# Fitting a nanobody to ENPP4

A protein surface rich in charged and polar side chains is already well served by water, so a binder must make up for the interactions it displaces. This site on human ENPP4, an ectonucleotide pyrophosphatase/phosphodiesterase, poses that problem.

Target sequence: LPPKLLLVSFDGFRADYLKNYEFPHLQNFIKEGVLVEHVKNVFITKTFPNHYSIVTGLYEESHGIVANSMYDAVTKKHFSDSNDKDPFWWNEAVPIWVTNQLQENRSSAAAMWPGTDVPIHDTISSYFMNYNSSVSFEERLNNITMWLNNSNPPVTFATLYWEEPDASGHKYGPEDKENMSRVLKKIDDLIGDLVQRLKMLGLWENLNVIITSDHGMTQCSQDRLINLDSCIDHSYYTLIDLSPVAAILPKINRTEVYNKLKNCSPHMNVYLKEDIPNRFYYQHNDRIQPIILVADEGWTIVLNESSQKLGDHGYDNSLPSMHPFLAAHGPAFHKGYKHSTINIVDIYPMMCHILGLKPHPNNGTFGHTKCLLVDQWCI

Starting nanobody: EVQLVESGGGVVQPGRSLRLSCAASGFTFDDYAMHWVRQAPGKGLEWIGNIYHSGSTFYNPSLKSLVTISRDDSTNTLYLQMNSLRAEDTAIYYCARGYTVYLRSGDYQTKFDYWGKGTLVTVSS

Predicted complex (target, then binder):
Amino acid sequence: LPPKLLLVSFDGFRADYLKNYEFPHLQNFIKEGVLVEHVKNVFITKTFPNHYSIVTGLYEESHGIVANSMYDAVTKKHFSDSNDKDPFWWNEAVPIWVTNQLQENRSSAAAMWPGTDVPIHDTISSYFMNYNSSVSFEERLNNITMWLNNSNPPVTFATLYWEEPDASGHKYGPEDKENMSRVLKKIDDLIGDLVQRLKMLGLWENLNVIITSDHGMTQCSQDRLINLDSCIDHSYYTLIDLSPVAAILPKINRTEVYNKLKNCSPHMNVYLKEDIPNRFYYQHNDRIQPIILVADEGWTIVLNESSQKLGDHGYDNSLPSMHPFLAAHGPAFHKGYKHSTINIVDIYPMMCHILGLKPHPNNGTFGHTKCLLVDQWCI
Amino acid sequence: EVQLVESGGGVVQPGRSLRLSCAASGFTFDDYAMHWVRQAPGKGLEWIGNIYHSGSTFYNPSLKSLVTISRDDSTNTLYLQMNSLRAEDTAIYYCARGYTVYLRSGDYQTKFDYWGKGTLVTVSS
Repeated sequence: LPPKLLLVSFDGFRADYLKNYEFPHLQNFIKEGVLVEHVKNVFITKTFPNHYSIVTGLYEESHGIVANSMYDAVTKKHFSDSNDKDPFWWNEAVPIWVTNQLQENRSSAAAMWPGTDVPIHDTISSYFMNYNSSVSFEERLNNITMWLNNSNPPVTFATLYWEEPDASGHKYGPEDKENMSRVLKKIDDLIGDLVQRLKMLGLWENLNVIITSDHGMTQCSQDRLINLDSCIDHSYYTLIDLSPVAAILPKINRTEVYNKLKNCSPHMNVYLKEDIPNRFYYQHNDRIQPIILVADEGWTIVLNESSQKLGDHGYDNSLPSMHPFLAAHGPAFHKGYKHSTINIVDIYPMMCHILGLKPHPNNGTFGHTKCLLVDQWCI
Repeated sequence: EVQLVESGGGVVQPGRSLRLSCAASGFTFDDYAMHWVRQAPGKGLEWIGNIYHSGSTFYNPSLKSLVTISRDDSTNTLYLQMNSLRAEDTAIYYCARGYTVYLRSGDYQTKFDYWGKGTLVTVSS
């Protein structure tokens, strides 16, 4: 029988929430499975890039989803959360659900994972939901479990996406202990519901489940604003993305735009594309704009009359506040094992191994995750 | 039924101070960010600022030195303190209940689902 895998993401689940809040259900899941305490995600530490990095094993420059807002100068196309359906954006890589769907006697299912409602290389999962944030976690879970249990050919790879705690992290900020505790308790209850549903349907013992996230969250403040309109007239550039990594397409000479920006704030780094630090792996794609601005942690790049955030993400991927966690349970995984750190791109080759799929060329290192797996020698 | 009722408006001389109140009912007040918005005669709406349930405040930069927003969760009341009033501060002042729609992209929109009827403040000698 082919192995089965359910990949679950709770958006914006900062790794240290596990240490700072109570998660009886998630803690039981971890106790009988594995935990990776920190997952080093890709820069930019945003939702679309990191969800696609999980399922492709590629850095953003290689998979082409380089931000949540993108512009392609050749085709004049724009990408955003409300304009994400053109396969053009997604076709620079092959996500694992496409590879899985193309296997004989297997299918894939998806409940809201970014990109799963787009045909990529002319392939879409047999079972999927069009993205709609109003659909409850319970309805998403009902669809996924129905498809895992009742499909022919069988669903062997499934994804499930939930918008919290990201939405609440933006709303309250991670330092609001009272409200974040309430939000995180609800998420733990949802994890409990997930596990109980899988047990009641007879799926639990033979299904591998990964619970992870794309990034963390840091506190913002009205005292930590960088007003871009104070430094440069908006007529000199096209703004592709704003904060905390601004993507600047100059309308005049690039060096002139750079010079106007370079001294704008001591709390912001200004990079010409070729000067972006190599450790970001964020340079070799035409969708990366000629100038990027990278705010220091907790600083917000704003325009005149811009509204404020209480929490945000997208900062340098070396920051612990930007890191999510990974937990996993199932027949492929050890029980009661804790691992300190992996790279987010390492998840893809591990999933391919679990599913018996040949991975496409990628940036992940299977050796980084092999200690999580029962069928591997951990030396 | 959600209700927001502003009070404390009236005629005031330039340079003086005024405190507006907004009484909230019909919802769990301490779960929501509350906002003040004003509309001067013949002008569009101007956001003044907000206060989150945590007590954190954010202000329109052009008004930051002139206003203070506070809340009393025990009486379900929102306050706007305005100082050194000028003729251009003449407006209808609204309180509004806000919520933020967070997009997967990391962008967000603040929406106002309930508004008070407003209280008129006239700054004139």

Every structure and outcome here is a model prediction rather than an experimental result. Numbering runs sequentially along each chain, not by an antibody scheme, and residues belong to the binder unless marked as the target's.

## The three CDR loops

Problem 1. Is D31G/Y102N better, worse or the same as the starting design for binding the target?

Solution. The same, and equally poor in the prediction. CDR1 loses a carboxylate and CDR3 an aromatic ring, but neither design docks convincingly. The start remains the running best.

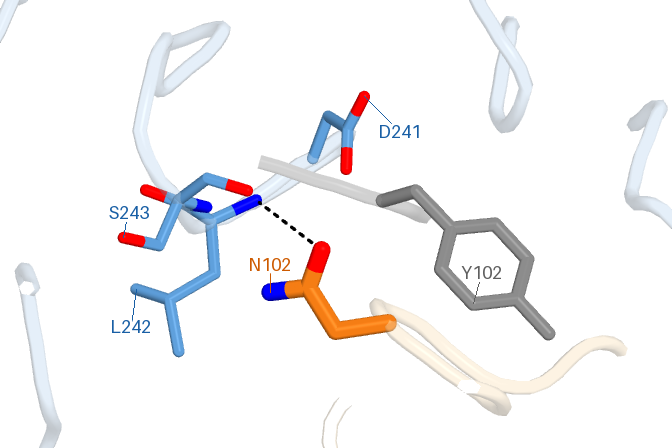
Y102N near target Asp241, Leu242 and Ser243 (blue), with the old side chain gray, the new one orange and the old binder laid onto the new pose. Each close-up shows one of several predicted models, with close polar atoms joined by dashes; the text follows the consensus of the predictions, so the two can differ.

Problem 2. Does binding get worse or better with F58Q/S105Q?

Solution. Neither, the model predicts. Glutamines replace a CDR2 ring and a small CDR3 hydroxyl side chain without producing a reliable pose, and both are dropped.

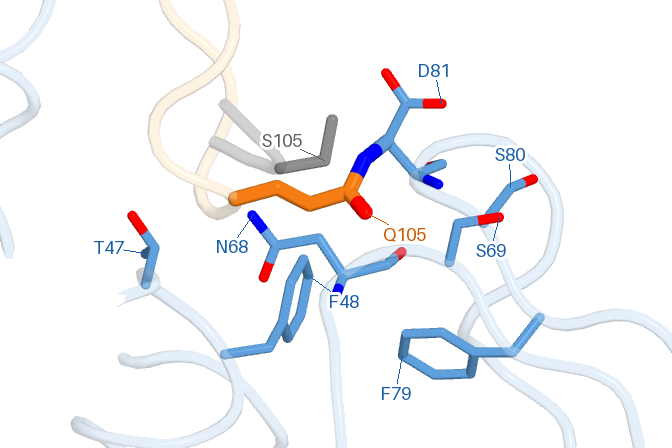
S105Q with target Thr47, Phe48, Asn68 and Asp81.

Problem 3. Describe how T57K/L103F binds compared with the running best.

Solution. It is predicted to bind just as poorly. A positive charge in CDR2 and a ring in CDR3 leave the placement uncertain. It nevertheless becomes the running best, carrying both edits forward.

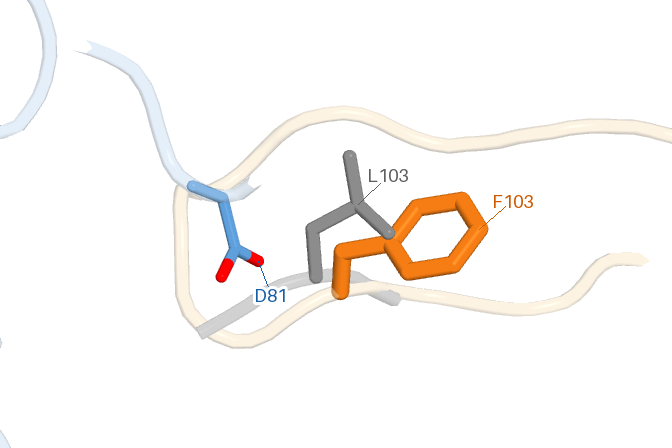
L103F beside target Asp81.

Problem 4. Is N50S/F58L/R104M/Y108L better, worse or the same?

Solution. The same, by prediction. Shortening an amide to serine and removing two rings and a charge across CDR2 and CDR3 yields no dependable interface. None of these edits is kept.

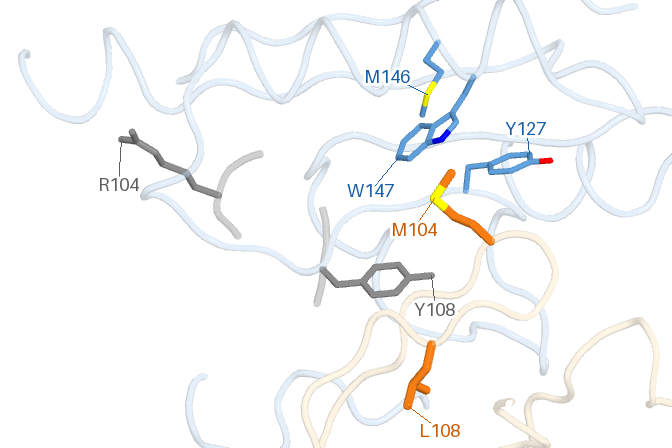
R104M/Y108L near target Tyr127, Met146 and Trp147, with the old binder laid onto the new pose.

Problem 5. Does binding get worse or better with S56Y/F103K/S105Q/G106Q?

Solution. Neither is expected. CDR2 gains a ring and CDR3 three long polar side chains, yet there are still no trustworthy contacts to interpret. The running best stands.

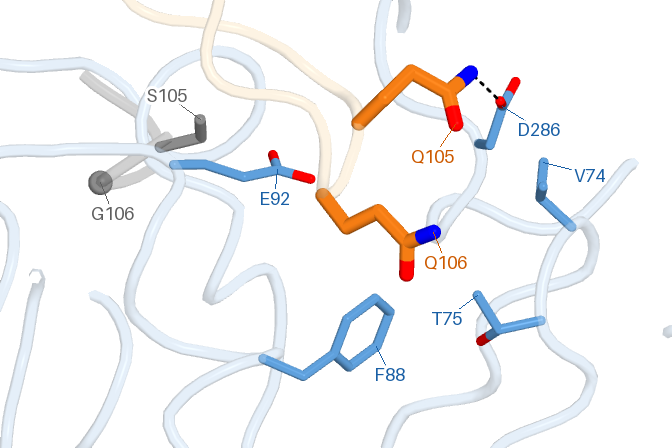
S105Q/G106Q near target Val74, Thr75, Phe88, Glu92 and Asp286, with the old binder laid onto the new pose.

Problem 6. Describe how H53E/Y99E/Y102W/F103K/D107E binds compared with the running best.

Solution. It is predicted to bind far more tightly, and all five edits enter the running best. Where there was no credible pose, CDR2's Glu53 now forms a salt bridge with target Lys171, while CDR3's Trp102 rests against target Ala167, His170, Lys171 and Lys309. Lys103 only grazes target Asp81 and Asp166, and Glu99 and Glu107 make no lasting contact.

A broad indole suits the hydrocarbon stems of lysines, and a carboxylate suits their charged tips. Trp102 and Glu53 are therefore plausible contributors, although no edit is tested alone.

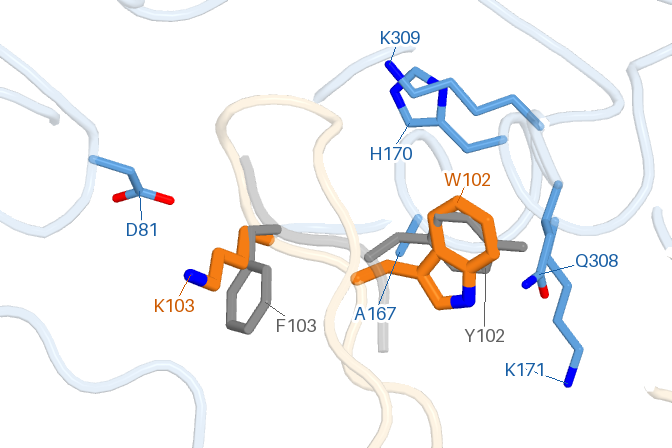
Y102W/F103K with target Asp81, Ala167, His170, Lys171, Gln308 and Lys309.

## Along CDR3

Problem 7. Is K103L/K111G better, worse or the same as the running best?

Solution. Probably worse, by prediction, so it is set aside. Leucine at 103 skims the same two target aspartates as lysine, and position 111 has no steady partner in either form. Arg104 gains packing with target Tyr161 and Glu107 a salt bridge to target Lys309, but Tyr52 loses its packing against target Lys171. That loss, or glycine's extra flexibility, may be responsible.

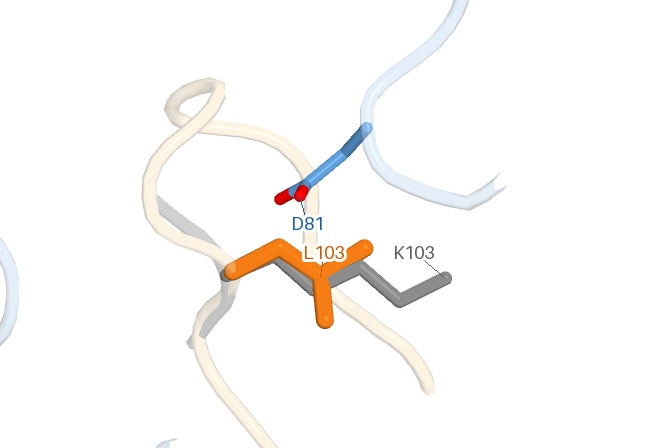
K103L beside target Asp81.

Problem 8. Does binding get worse or better with V101Y/K103L?

Solution. Most likely neither, according to the model, and the edits are dropped. Tyr101, like valine, finds no steady partner, and Leu103 remains marginal. Arg104 adds a hydrogen bond to the backbone of target Asp81. Leucine seems tolerable at 103, which casts some suspicion on K111G in the previous trial.

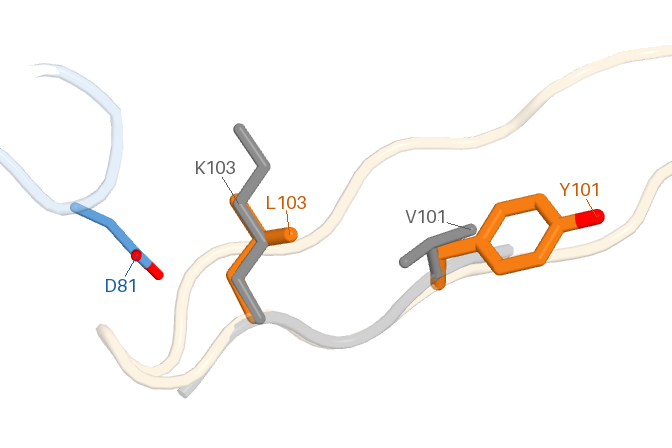
V101Y/K103L with target Asp81.

Problem 9. Describe how T110I binds compared with the running best.

Solution. It binds more tightly in the model and becomes the running best. Threonine has no stable contact, whereas Ile110 lies against target Gln308, which Trp102 now also touches. This single edit earns the credit, probably because a larger, nonpolar side chain covers the glutamine better. Even a polar residue offers surface for packing.

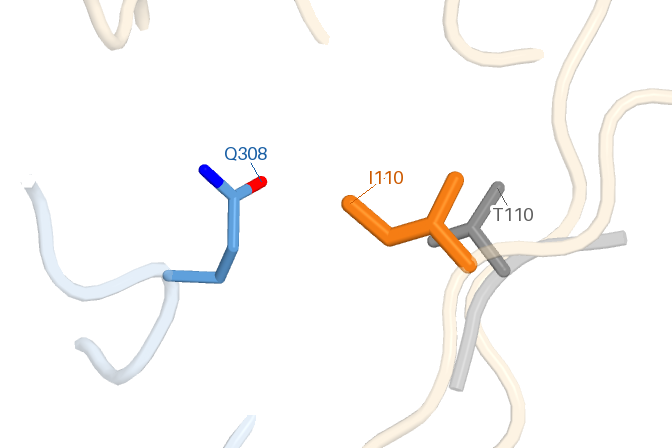
T110I beside target Gln308.

## CDR2 and its neighboring loops

Problem 10. Is K57H/K103L/I110T better, worse or the same as the running best?

Solution. Worse, the model predicts, and it is not kept. Unlike lysine, His57 makes a backbone hydrogen bond to target Gln222. Glu107 pairs with target Lys309, and position 103 stays peripheral. However, both position 110 and Trp102 lose their packing against target Gln308, which plausibly outweighs the new polar contacts.

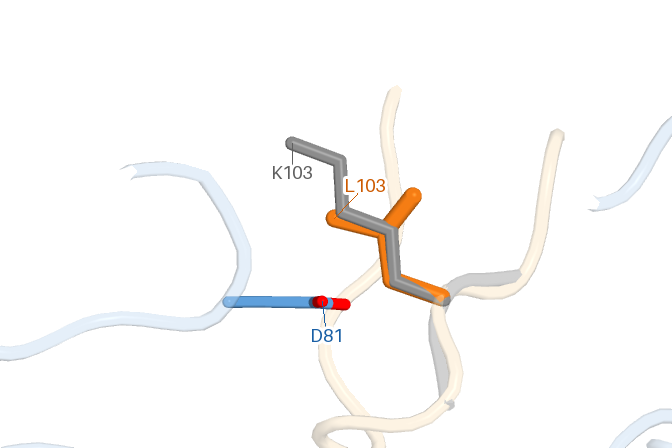
K103L with target Asp81.

Problem 11. Does binding get worse or better with A33T/S54T/K103L?

Solution. Little change is predicted, so the running best stands. Thr54, a methyl group larger than serine, reaches target Tyr172. Position 33 in CDR1 still lacks a partner, and 103 remains marginal.

Tyr52 shifts its hydrogen bond with target Gln308 to that residue's backbone, and Arg104 meets target Tyr161. Meanwhile Gly106 loses its backbone hydrogen bond to target Lys309, and Glu107 approaches the like-charged target Asp241. Gains and losses may cancel.

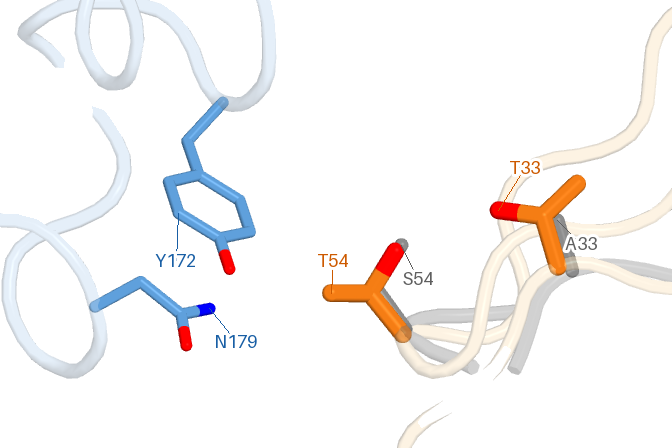
A33T/S54T with target Tyr172 and Asn179.

## CDR3 and the surrounding interface

Problem 12. Describe how E107R binds compared with the running best.

Solution. It is expected to bind about as well, and is not adopted. Arginine brushes target Ser69 and Asp81, where glutamate has no steady contact. Lys103 gains packing and Ser105 a hydrogen bond with target Asp81. Arg104 gives up its salt bridge, backbone hydrogen bond and packing there, while picking up target Tyr161. The charge reversal seems merely to redistribute contacts.

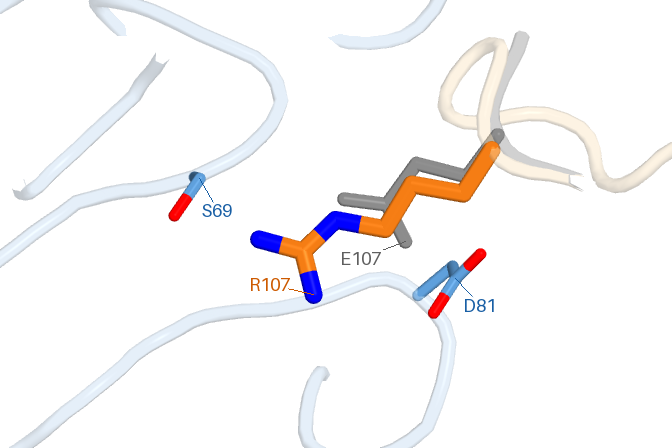
E107R with target Ser69 and Asp81.

Problem 13. Is K57R/K103L/I110T better, worse or the same?

Solution. Worse, by prediction, and it is discarded. Arg57 is as unengaged as lysine, Leu103 stays marginal, and Arg104 gains target Tyr161. Again, target Gln308 loses packing from position 110 and Trp102. With K103L tolerated elsewhere, the return to threonine is the likeliest cause.

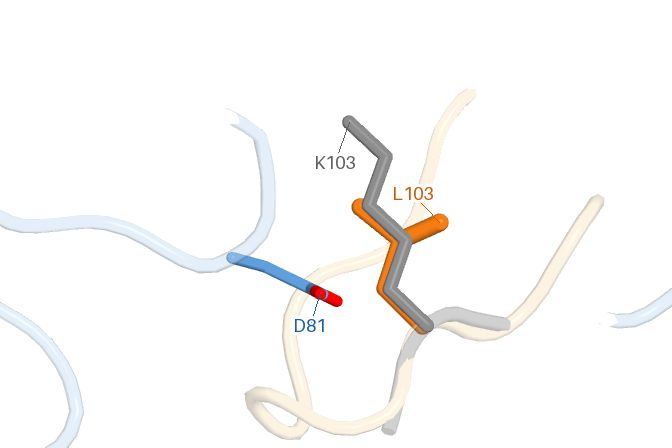
K103L near target Asp81.

Problem 14. Does binding get worse or better with A33T/S54T?

Solution. Most likely neither, in the model, and the running best stays. Thr54 again adds contact with target Tyr172, while Thr33 adds none. Trp47 meets target Ser306, and Tyr52 meets target Leu310 while moving its hydrogen bond to the backbone of target Gln308. The contacts do not explain why the extra packing brings no benefit.

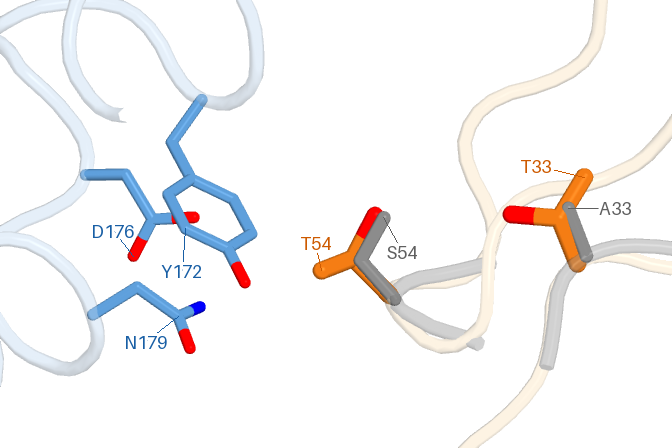
A33T/S54T with target Tyr172, Asp176 and Asn179.

## The whole interface

The overall best comes from trial 9 and carries H53E/T57K/Y99E/Y102W/L103K/D107E/T110I. It is predicted to bind far better than the start, with moderate confidence in its interface.

Final sequence: EVQLVESGGGVVQPGRSLRLSCAASGFTFDDYAMHWVRQAPGKGLEWIGNIYESGSKFYNPSLKSLVTISRDDSTNTLYLQMNSLRAEDTAIYYCARGETVWKRSGEYQIKFDYWGKGTLVTVSS

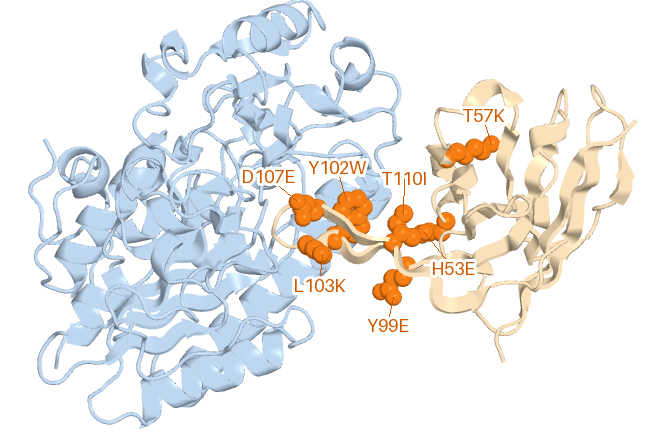
The final complex, with the target pale blue, the binder pale orange and side chains that differ from the start as orange spheres.

The predictions favor nonpolar packing against this polar surface, most clearly isoleucine at 110 against target Gln308. Asn50, Tyr52, Phe58 and Tyr108 surround that same glutamine with hydrogen bonds and rings. The favored combination also includes a large aromatic at 102 against target Lys171 and Lys309, and an acid at 53 for target Lys171.

Elsewhere in the modelled interface, a cationic Arg104 pairs with target Asp81 and Asp84, while the small Ser105 and Gly106 supply backbone hydrogen bonds, though none is tested alone. Positions 33, 54, 101, 103 and 107 appear tolerant. The predictions argue against threonine at 110 and, less surely, glycine at 111, and against assuming that every added contact strengthens binding.